# Editing a minibinder against a polymerase beta nucleotidyltransferase domain

A tyrosine stands on one helix of the binding site, followed by leucines, a methionine and several acidic side chains, with a strand alongside. The target is a bacterial polymerase beta nucleotidyltransferase domain-containing protein, and the binder is a helical miniprotein of 81 residues. Every structure and binding effect here is computed, and none is measured.

Target sequence: MSKFGLKAEVIEQMNNVFSRFKNIEKVLIYGSRAKGNFRYNSDIDLSLLGAISYNDLLKIEMQLDDLLLPYKIDLSVFEKIENEDLKEHIRRVGKVFAC

Starting binder: NEIDRAADILRDMAEALQGKDRRRAREYQQRLRRLAERSSFGRRIRRFDRHIDRGEISDGEELARHARAFLRALREREAAQ

In silico complex, binder last:
Amino acid sequence: MSKFGLKAEVIEQMNNVFSRFKNIEKVLIYGSRAKGNFRYNSDIDLSLLGAISYNDLLKIEMQLDDLLLPYKIDLSVFEKIENEDLKEHIRRVGKVFAC
Amino acid sequence: NEIDRAADILRDMAEALQGKDRRRAREYQQRLRRLAERSSFGRRIRRFDRHIDRGEISDGEELARHARAFLRALREREAAQ
Repeated sequence: MSKFGLKAEVIEQMNNVFSRFKNIEKVLIYGSRAKGNFRYNSDIDLSLLGAISYNDLLKIEMQLDDLLLPYKIDLSVFEKIENEDLKEHIRRVGKVFAC
Repeated sequence: NEIDRAADILRDMAEALQGKDRRRAREYQQRLRRLAERSSFGRRIRRFDRHIDRGEISDGEELARHARAFLRALREREAAQ
């Protein structure tokens, strides 16, 4: 079974990383994988909701790197994004990846 | 080496932001981007740059603090290889 073009195992591995950080309230996926027009090697575009420090973001990024997944993962902290067009895009197309 | 070069650029960028010299800070950011093009850590440097561009790192004191954490992580990964 797959969501967003990703095997359930991949999603579970990533969610195990996110579960280690109490301040993550929600993870949204956006971009092509949320819209359904992705390719096999499309990036995984994620935005974290919650009061997430940069130190936590760095730890999350490094732990995702250690999974050695064959995907480029782009991670942002939603509440810290200053570009309002990007925030509106995420609101419009974003789907729950983890909560 | 590449990590030391990134450290110098990020320190100068943070100092420029602390002095509210946004033009100079942007010049250092462009140097960081060019370094990333040739660096074995380029993917992680570009990732850090995106956090700056998105406003997730809002001032020079914050940049200096976050750059230290980022560079430490890079050095730890280099040493583990």

Each design is made from, and compared with, the best so far, called the working design. All edits are in the binder.

## R47H and R50Y

Would you expect R47H with R50Y to help the binder engage the target? No, the pair is predicted to hinder engagement severely. In the binder's third helix, R47 forms salt bridges with target E61 and D65, and R50 with target D74. The variant has no reliable pose, so lost charge pairing is only a plausible explanation.

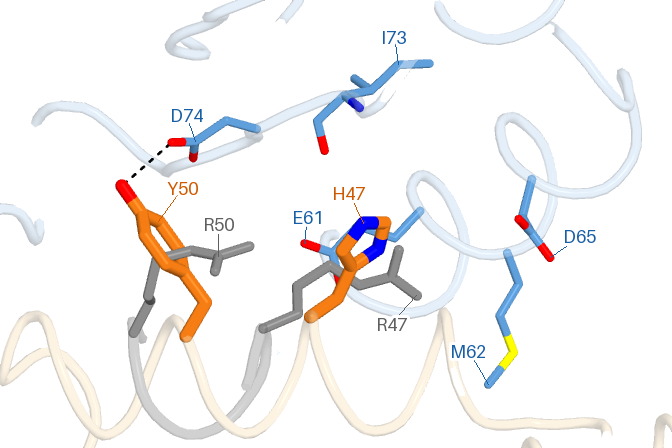
R47H and R50Y, with old side chains in gray, new ones in orange, and target residues including E61, D65 and D74 in blue. The close-ups each come from a single predicted structure, whose polar contacts are dashed; a bond that most other predictions lack is treated as absent in the text.

## R47M and H66Q

If R47M and H66Q were adopted, would they be worth keeping? No, predicted binding declines steeply. Methionine cannot reproduce R47's salt bridges to target E61 and D65, and glutamine removes the fourth-helix ring that rests against target Y54. Either loss could matter, but the variant cannot be placed with confidence.

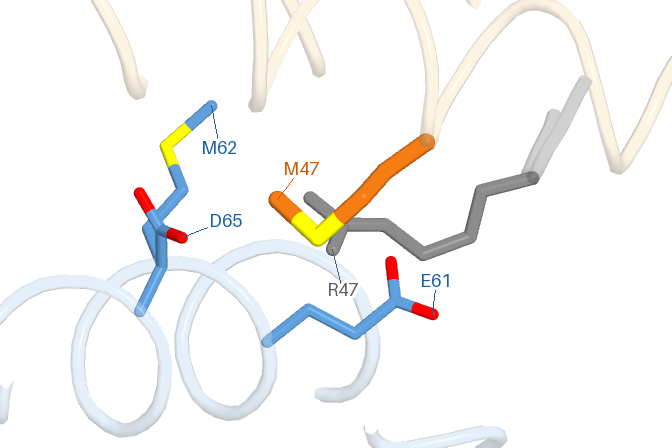
R47M beside target E61, M62 and D65.

## R46E and R65E

Judge the R46E and R65E variant: does binding drop? No, predicted binding climbs, and this becomes the working design. Neither position, in the third and fourth helices respectively, touches the target steadily before or after. Binder A69 gains contact with target Y54 while binder H51 loses it, which hardly explains the gain. A less positive binder may suffer less repulsion among its own arginines.

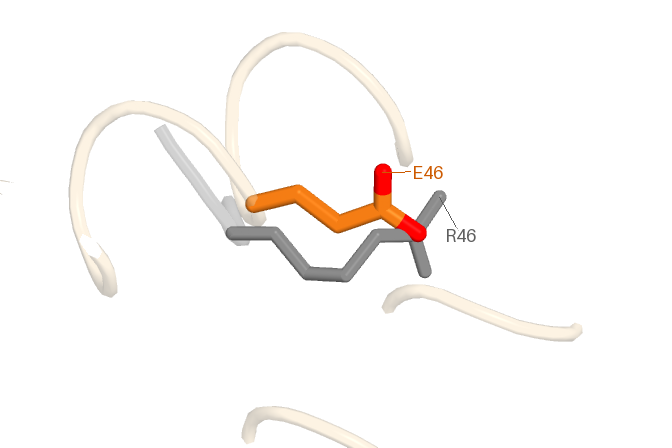
R46E, with no target residue near enough to draw.

## H51R

Does H51R make the binder stick better? No, it makes modelled binding much worse. H51, in the third helix, lies against target L57 and hydrogen-bonds to target E61. Arginine keeps the L57 contact, forms a salt bridge with E61 and reaches target Y54. These contacts look favorable and do not explain the decline.

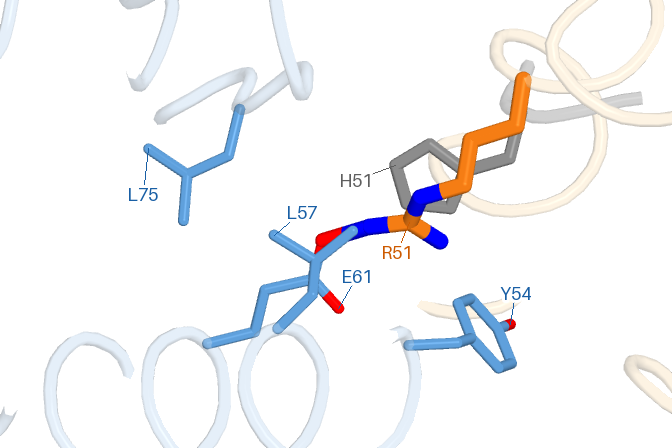
H51R among target Y54, L57, E61 and L75.

## H66Y

What is the predicted binding consequence of H66Y? Improvement. Like histidine, tyrosine sits against target Y54, but it also hydrogen-bonds to target K80. The longer aromatic side chain probably helps by carrying a hydroxyl to the lysine while preserving ring packing. Y66 joins the working design.

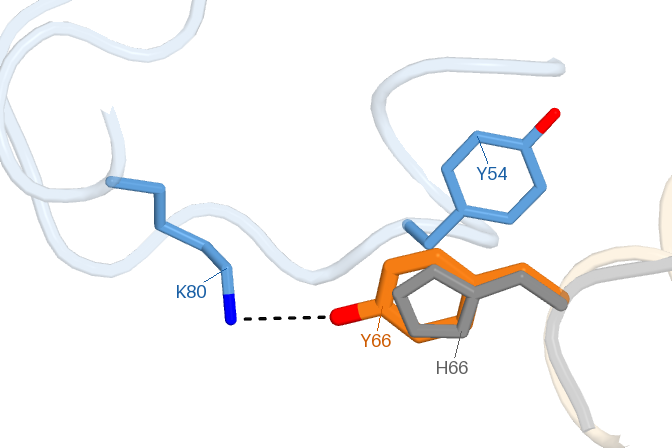
H66Y beside target Y54 and K80.

## E2D, H51R and F70L

Would you expect E2D, H51R and F70L to help engagement? No, they are expected to hinder it. Binder position 2 makes no steady contact, and L70 merely grazes target L58, where F70 grazes target Y54 too. R51 pairs with target E61 and bonds to the target L75 backbone, while binder R54 loses that backbone bond and its contact with target S76. The arginines may compete, though the edits' effects cannot be separated.

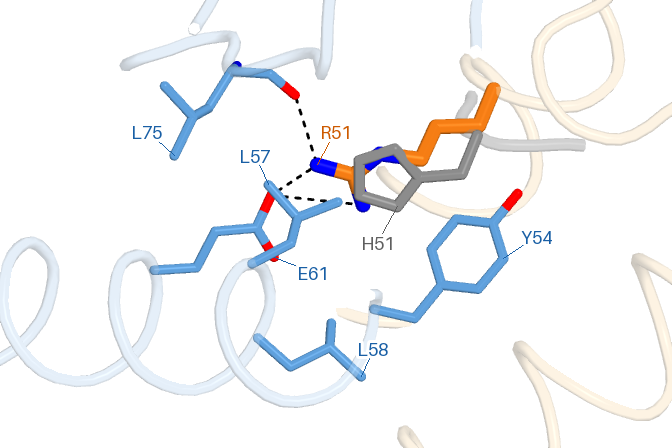
H51R with target Y54, L57, L58, E61 and L75.

## F48M and Y66K

Would F48M and Y66K be worth keeping? No, computed binding declines. F48, in the third helix, rests against target Y54, which methionine only brushes. K66 still meets Y54, but replaces the hydrogen bond to target K80 with a nearby like charge, and binder E62 loses its salt bridge to K80. Looser packing and repulsion may both contribute.

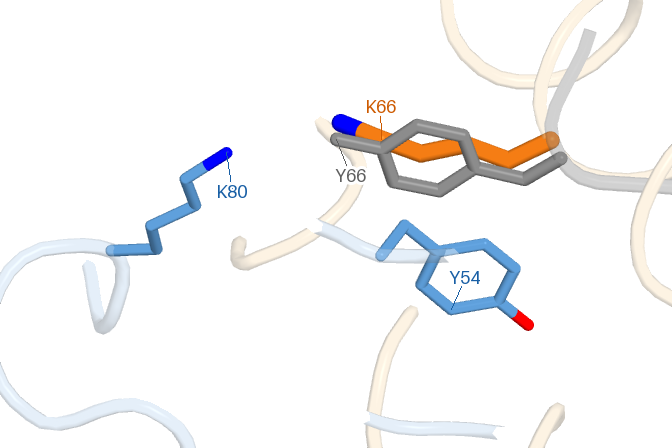
Y66K beside target Y54 and K80.

## E56R, A69R and F70Y

With E56R, A69R and F70Y, does binding drop? Yes, the prediction drops sharply. E56, in a binder loop, lies against target S76 and K80 and bonds to the target V77 backbone, so arginine there might be repelled by the lysine. The other edits enlarge side chains near target Y54 and L58. Without a dependable pose, the cause stays open.

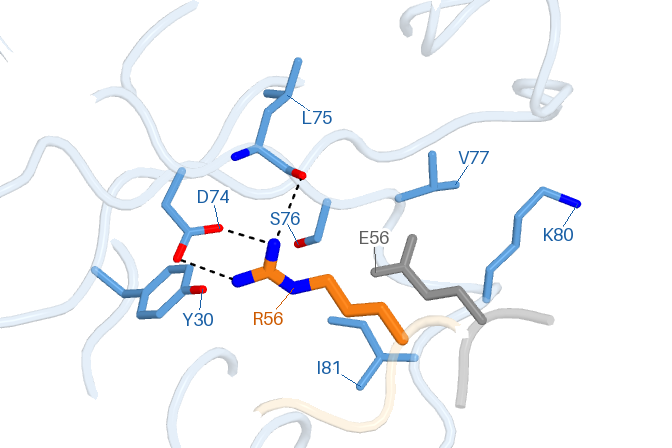
E56R near target D74, S76, V77 and K80.

## R44L and R47N

Do R44L and R47N make the binder stick better? No, predicted binding is far worse. L44 lies against target E61, M62 and D65, and N47 against E61, but the arginines' salt bridges to those acids vanish. Binder R54 also lets go of target L75, S76 and E82. The new packing apparently fails to repay these losses.

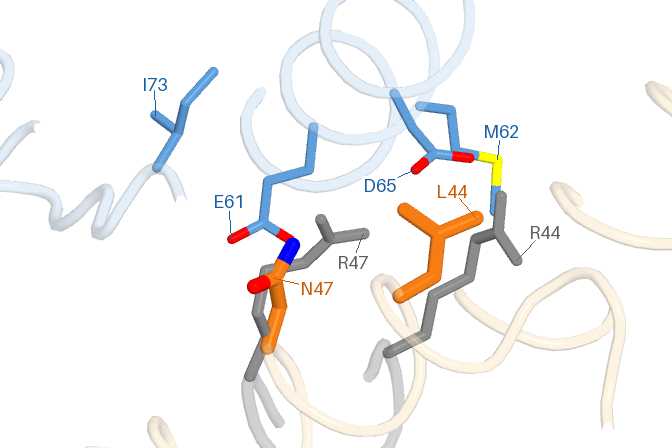
R44L and R47N with target E61, M62, D65 and I73.

## H51R, E56T and Y66L

Briefly, what do H51R, E56T and Y66L do to predicted binding? A large decline. R51 again bonds to the target L75 backbone as binder R54 loses it. T56 touches target I81 but gives up target S76, V77 and K80, while L66 keeps target Y54 without bonding to K80. The whole binder shifts, so no single loss can be blamed.

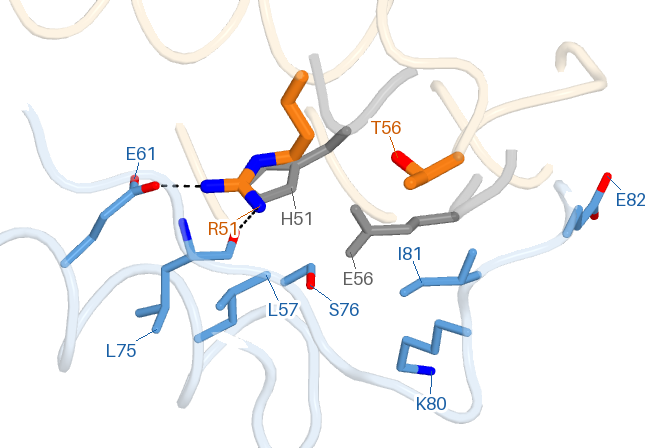
H51R and E56T near target L57, E61, L75, K80 and I81.

## H51R with Y66 in place

Would you expect H51R alone to help, now that the binder carries Y66? No, it is predicted to hinder engagement greatly. Arginine pairs with target E61 and bonds to the target L75 backbone, but leaves target L57. Binder F48 loses target Y54, and binder R54 loses target L75 and S76. Since H51R alone fares badly in both backgrounds, the compact histidine probably fits this space better than a long, charged chain.

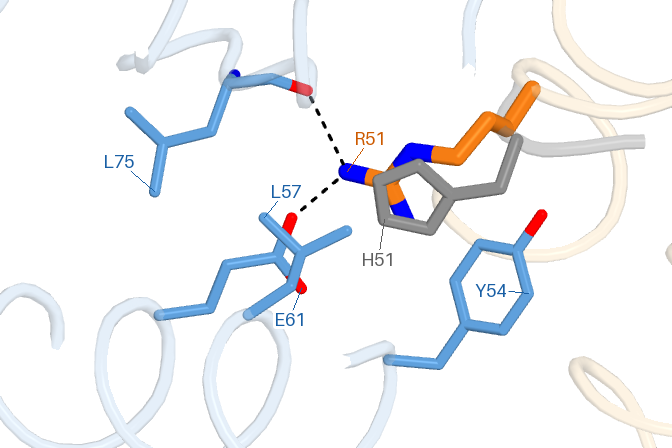
H51R beside target Y54, L57, E61 and L75.

## E62Y and Y66I

If E62Y and Y66I were adopted, would they be worth keeping? No, modelled binding falls a long way, and no trustworthy pose emerges. In the fourth helix, E62 forms a salt bridge with target K80, and Y66 hydrogen-bonds to it while touching target Y54. Removing both the acid and that ring plausibly undermines this edge of the interface.

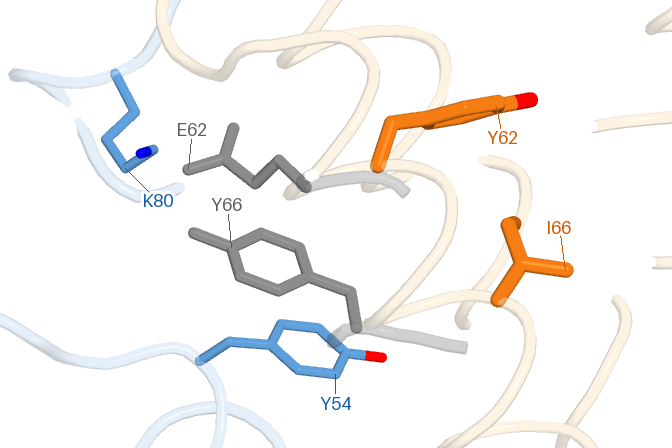
Y66I and E62Y laid onto the earlier design's pose, beside target Y54 and K80.

## R44F, R47Q and A69L

Judge the R44F, R47Q and A69L variant: does binding drop? No, predicted binding climbs, and all three edits are carried forward. F44 gives up the salt bridge to target D65 but lies against it and target M62, a good partner for an aromatic ring. Q47 trades salt bridges for hydrogen bonds to target E61 and the target L75 backbone. L69 keeps alanine's contact with target Y54.

Binder R43 now pairs with target D65, perhaps covering for the departed arginines. Neither position 44 nor 47 therefore seems to require a positive charge, although no edit earns the credit alone.

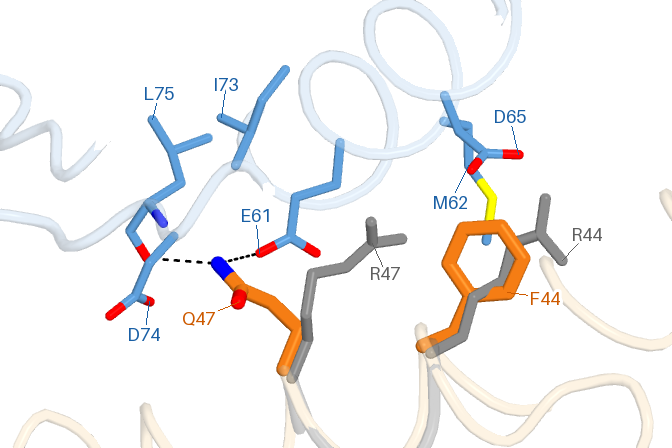
R47Q and R44F with target E61, M62, D65 and L75.

## F44P and E56R

Do F44P and E56R make the binder stick better? No, they make computed binding much worse. Proline keeps target M62 but loses target D65, and it tends to disrupt helices. R56 abandons target S76, V77, K80 and I81 for target D74 and the L75 backbone, while binder R54 loses target L75, S76 and L86. Helix strain and competition between arginines are both possible causes.

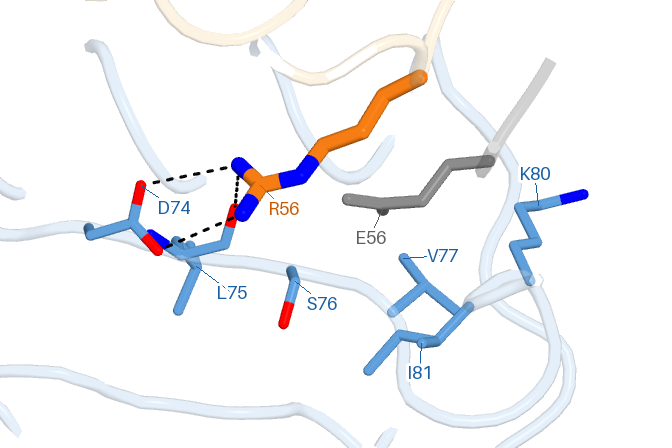
E56R alongside target D74, L75, S76, V77, K80 and I81.

## G55Y, Y66N and R77K

What is the predicted effect of G55Y, Y66N and R77K on binding? Decline. In the binder loop, Y55 gains contacts with target V77, K80 and I81. N66 still touches target Y54, and K77 preserves the salt bridges to target D65 and D66. The cost may lie elsewhere: binder H51 loses target L57 and E61, and binder E56 approaches the like-charged target E82.

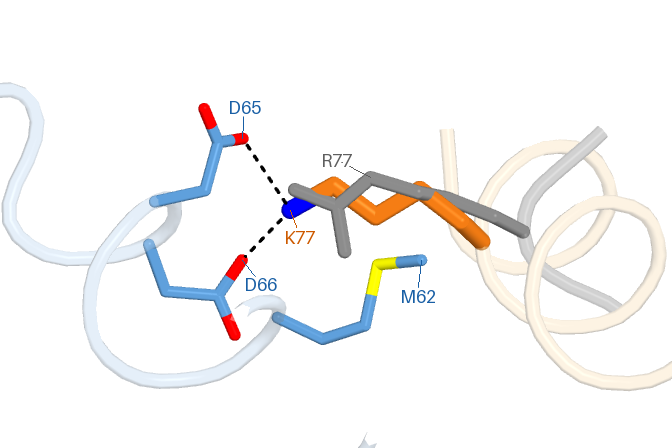
R77K beside target M62, D65 and D66.

## Q47R, E61R and Y66L

Would you expect Q47R, E61R and Y66L to help engagement? No, they are expected to hinder it badly, and the binder's placement becomes uncertain. The edits remove the glutamine bonded to target E61 and L75 and the ring against target Y54; the binder's own E61 has no steady contact. Earlier working designs accommodate R47, so its return need not be the cause.

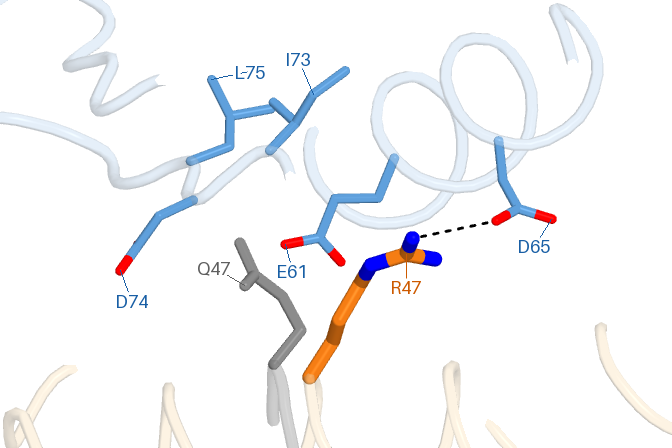
Q47R near target E61, D65, D74 and L75.

## E46G and Q47T

Would E46G and Q47T be worth keeping? No, predicted binding declines heavily. By now E46 forms a salt bridge with target K72, which glycine cannot make, and threonine is probably too short to span target E61 and L75 as glutamine does. Both replacements also suit helices less well. No reliable pose is available to check these inferences.

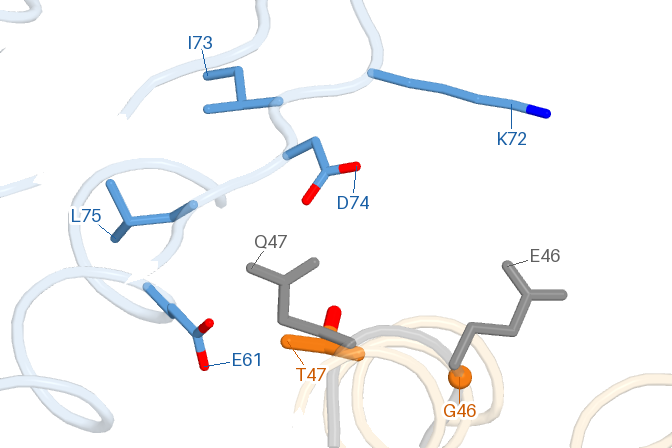
Q47T and E46G with target E61, K72, D74 and L75.

## R43N and D59T

With R43N and D59T, does binding drop? No, it climbs in the prediction, and both edits are kept. In the third helix, N43 hydrogen-bonds to target D65 in place of arginine's salt bridge and packing. Loop position 59 has no steady contact either way. Binder E65 gains contact with target Y54, and binder A73 with target M62, suggesting a closer seating of the fourth helix that cannot be assigned to either edit.

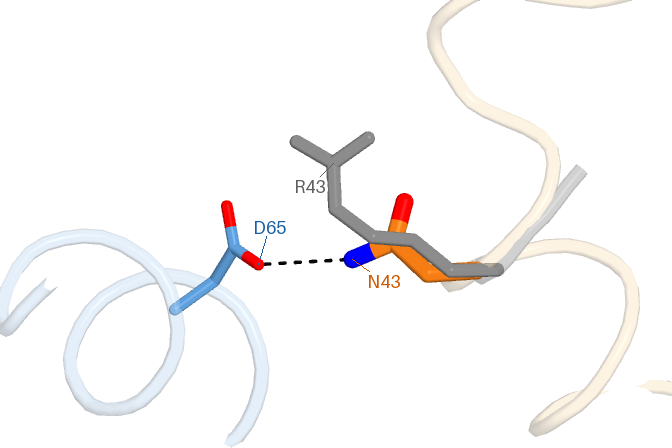
R43N beside target D65.

## The final design

The best design overall carries R43N, R44F, R46E, R47Q, D59T, R65E, H66Y and A69L, and is predicted to bind far better than the start.

Final binder: NEIDRAADILRDMAEALQGKDRRRAREYQQRLRRLAERSSFGNFIEQFDRHIDRGEISTGEELAEYARLFLRALREREAAQ

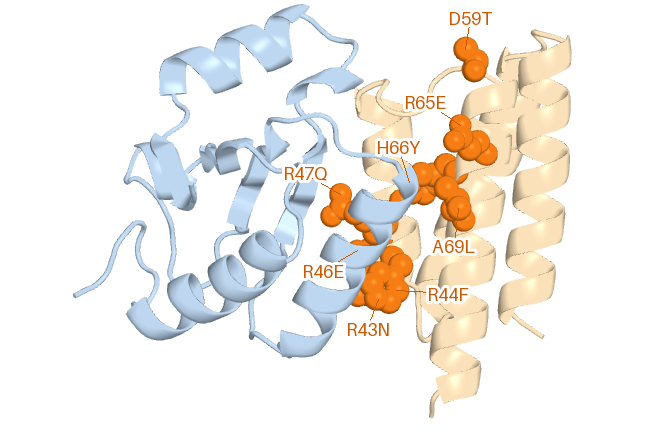
The final complex, with the target pale blue, the binder pale orange and side chains that differ from the start as orange spheres.

## What this target wants from a binder

The predictions favor aromatic and nonpolar side chains along the target helix. Binder Y66, L69 and F70 cover the patch around target Y54 and L58, while binder F44, A73 and L74 gather around target M62. Tyrosine at 66 is the only gain isolated by a single edit, although its hydrogen bond to target K80 does not persist.

Around the target's acids, they favor a mix of neutral hydrogen bonders and arginines. Binder N43 meets target D65, binder Q47 target D74 and the L75 backbone, and binder H51 target E61. Binder R54 pairs with target D74 and holds the strand, and binder R77 pairs with target D65 and D66. Glutamates at binder 46 and 56 sit by target K72 and K80 respectively.

The clearest edit to avoid is H51R, despite its added salt bridge. Evidence from combined edits also argues against arginine at binder 56, nonaromatic residues at 66, proline or glycine in the third helix, and changes that pull binder R54 off the target strand.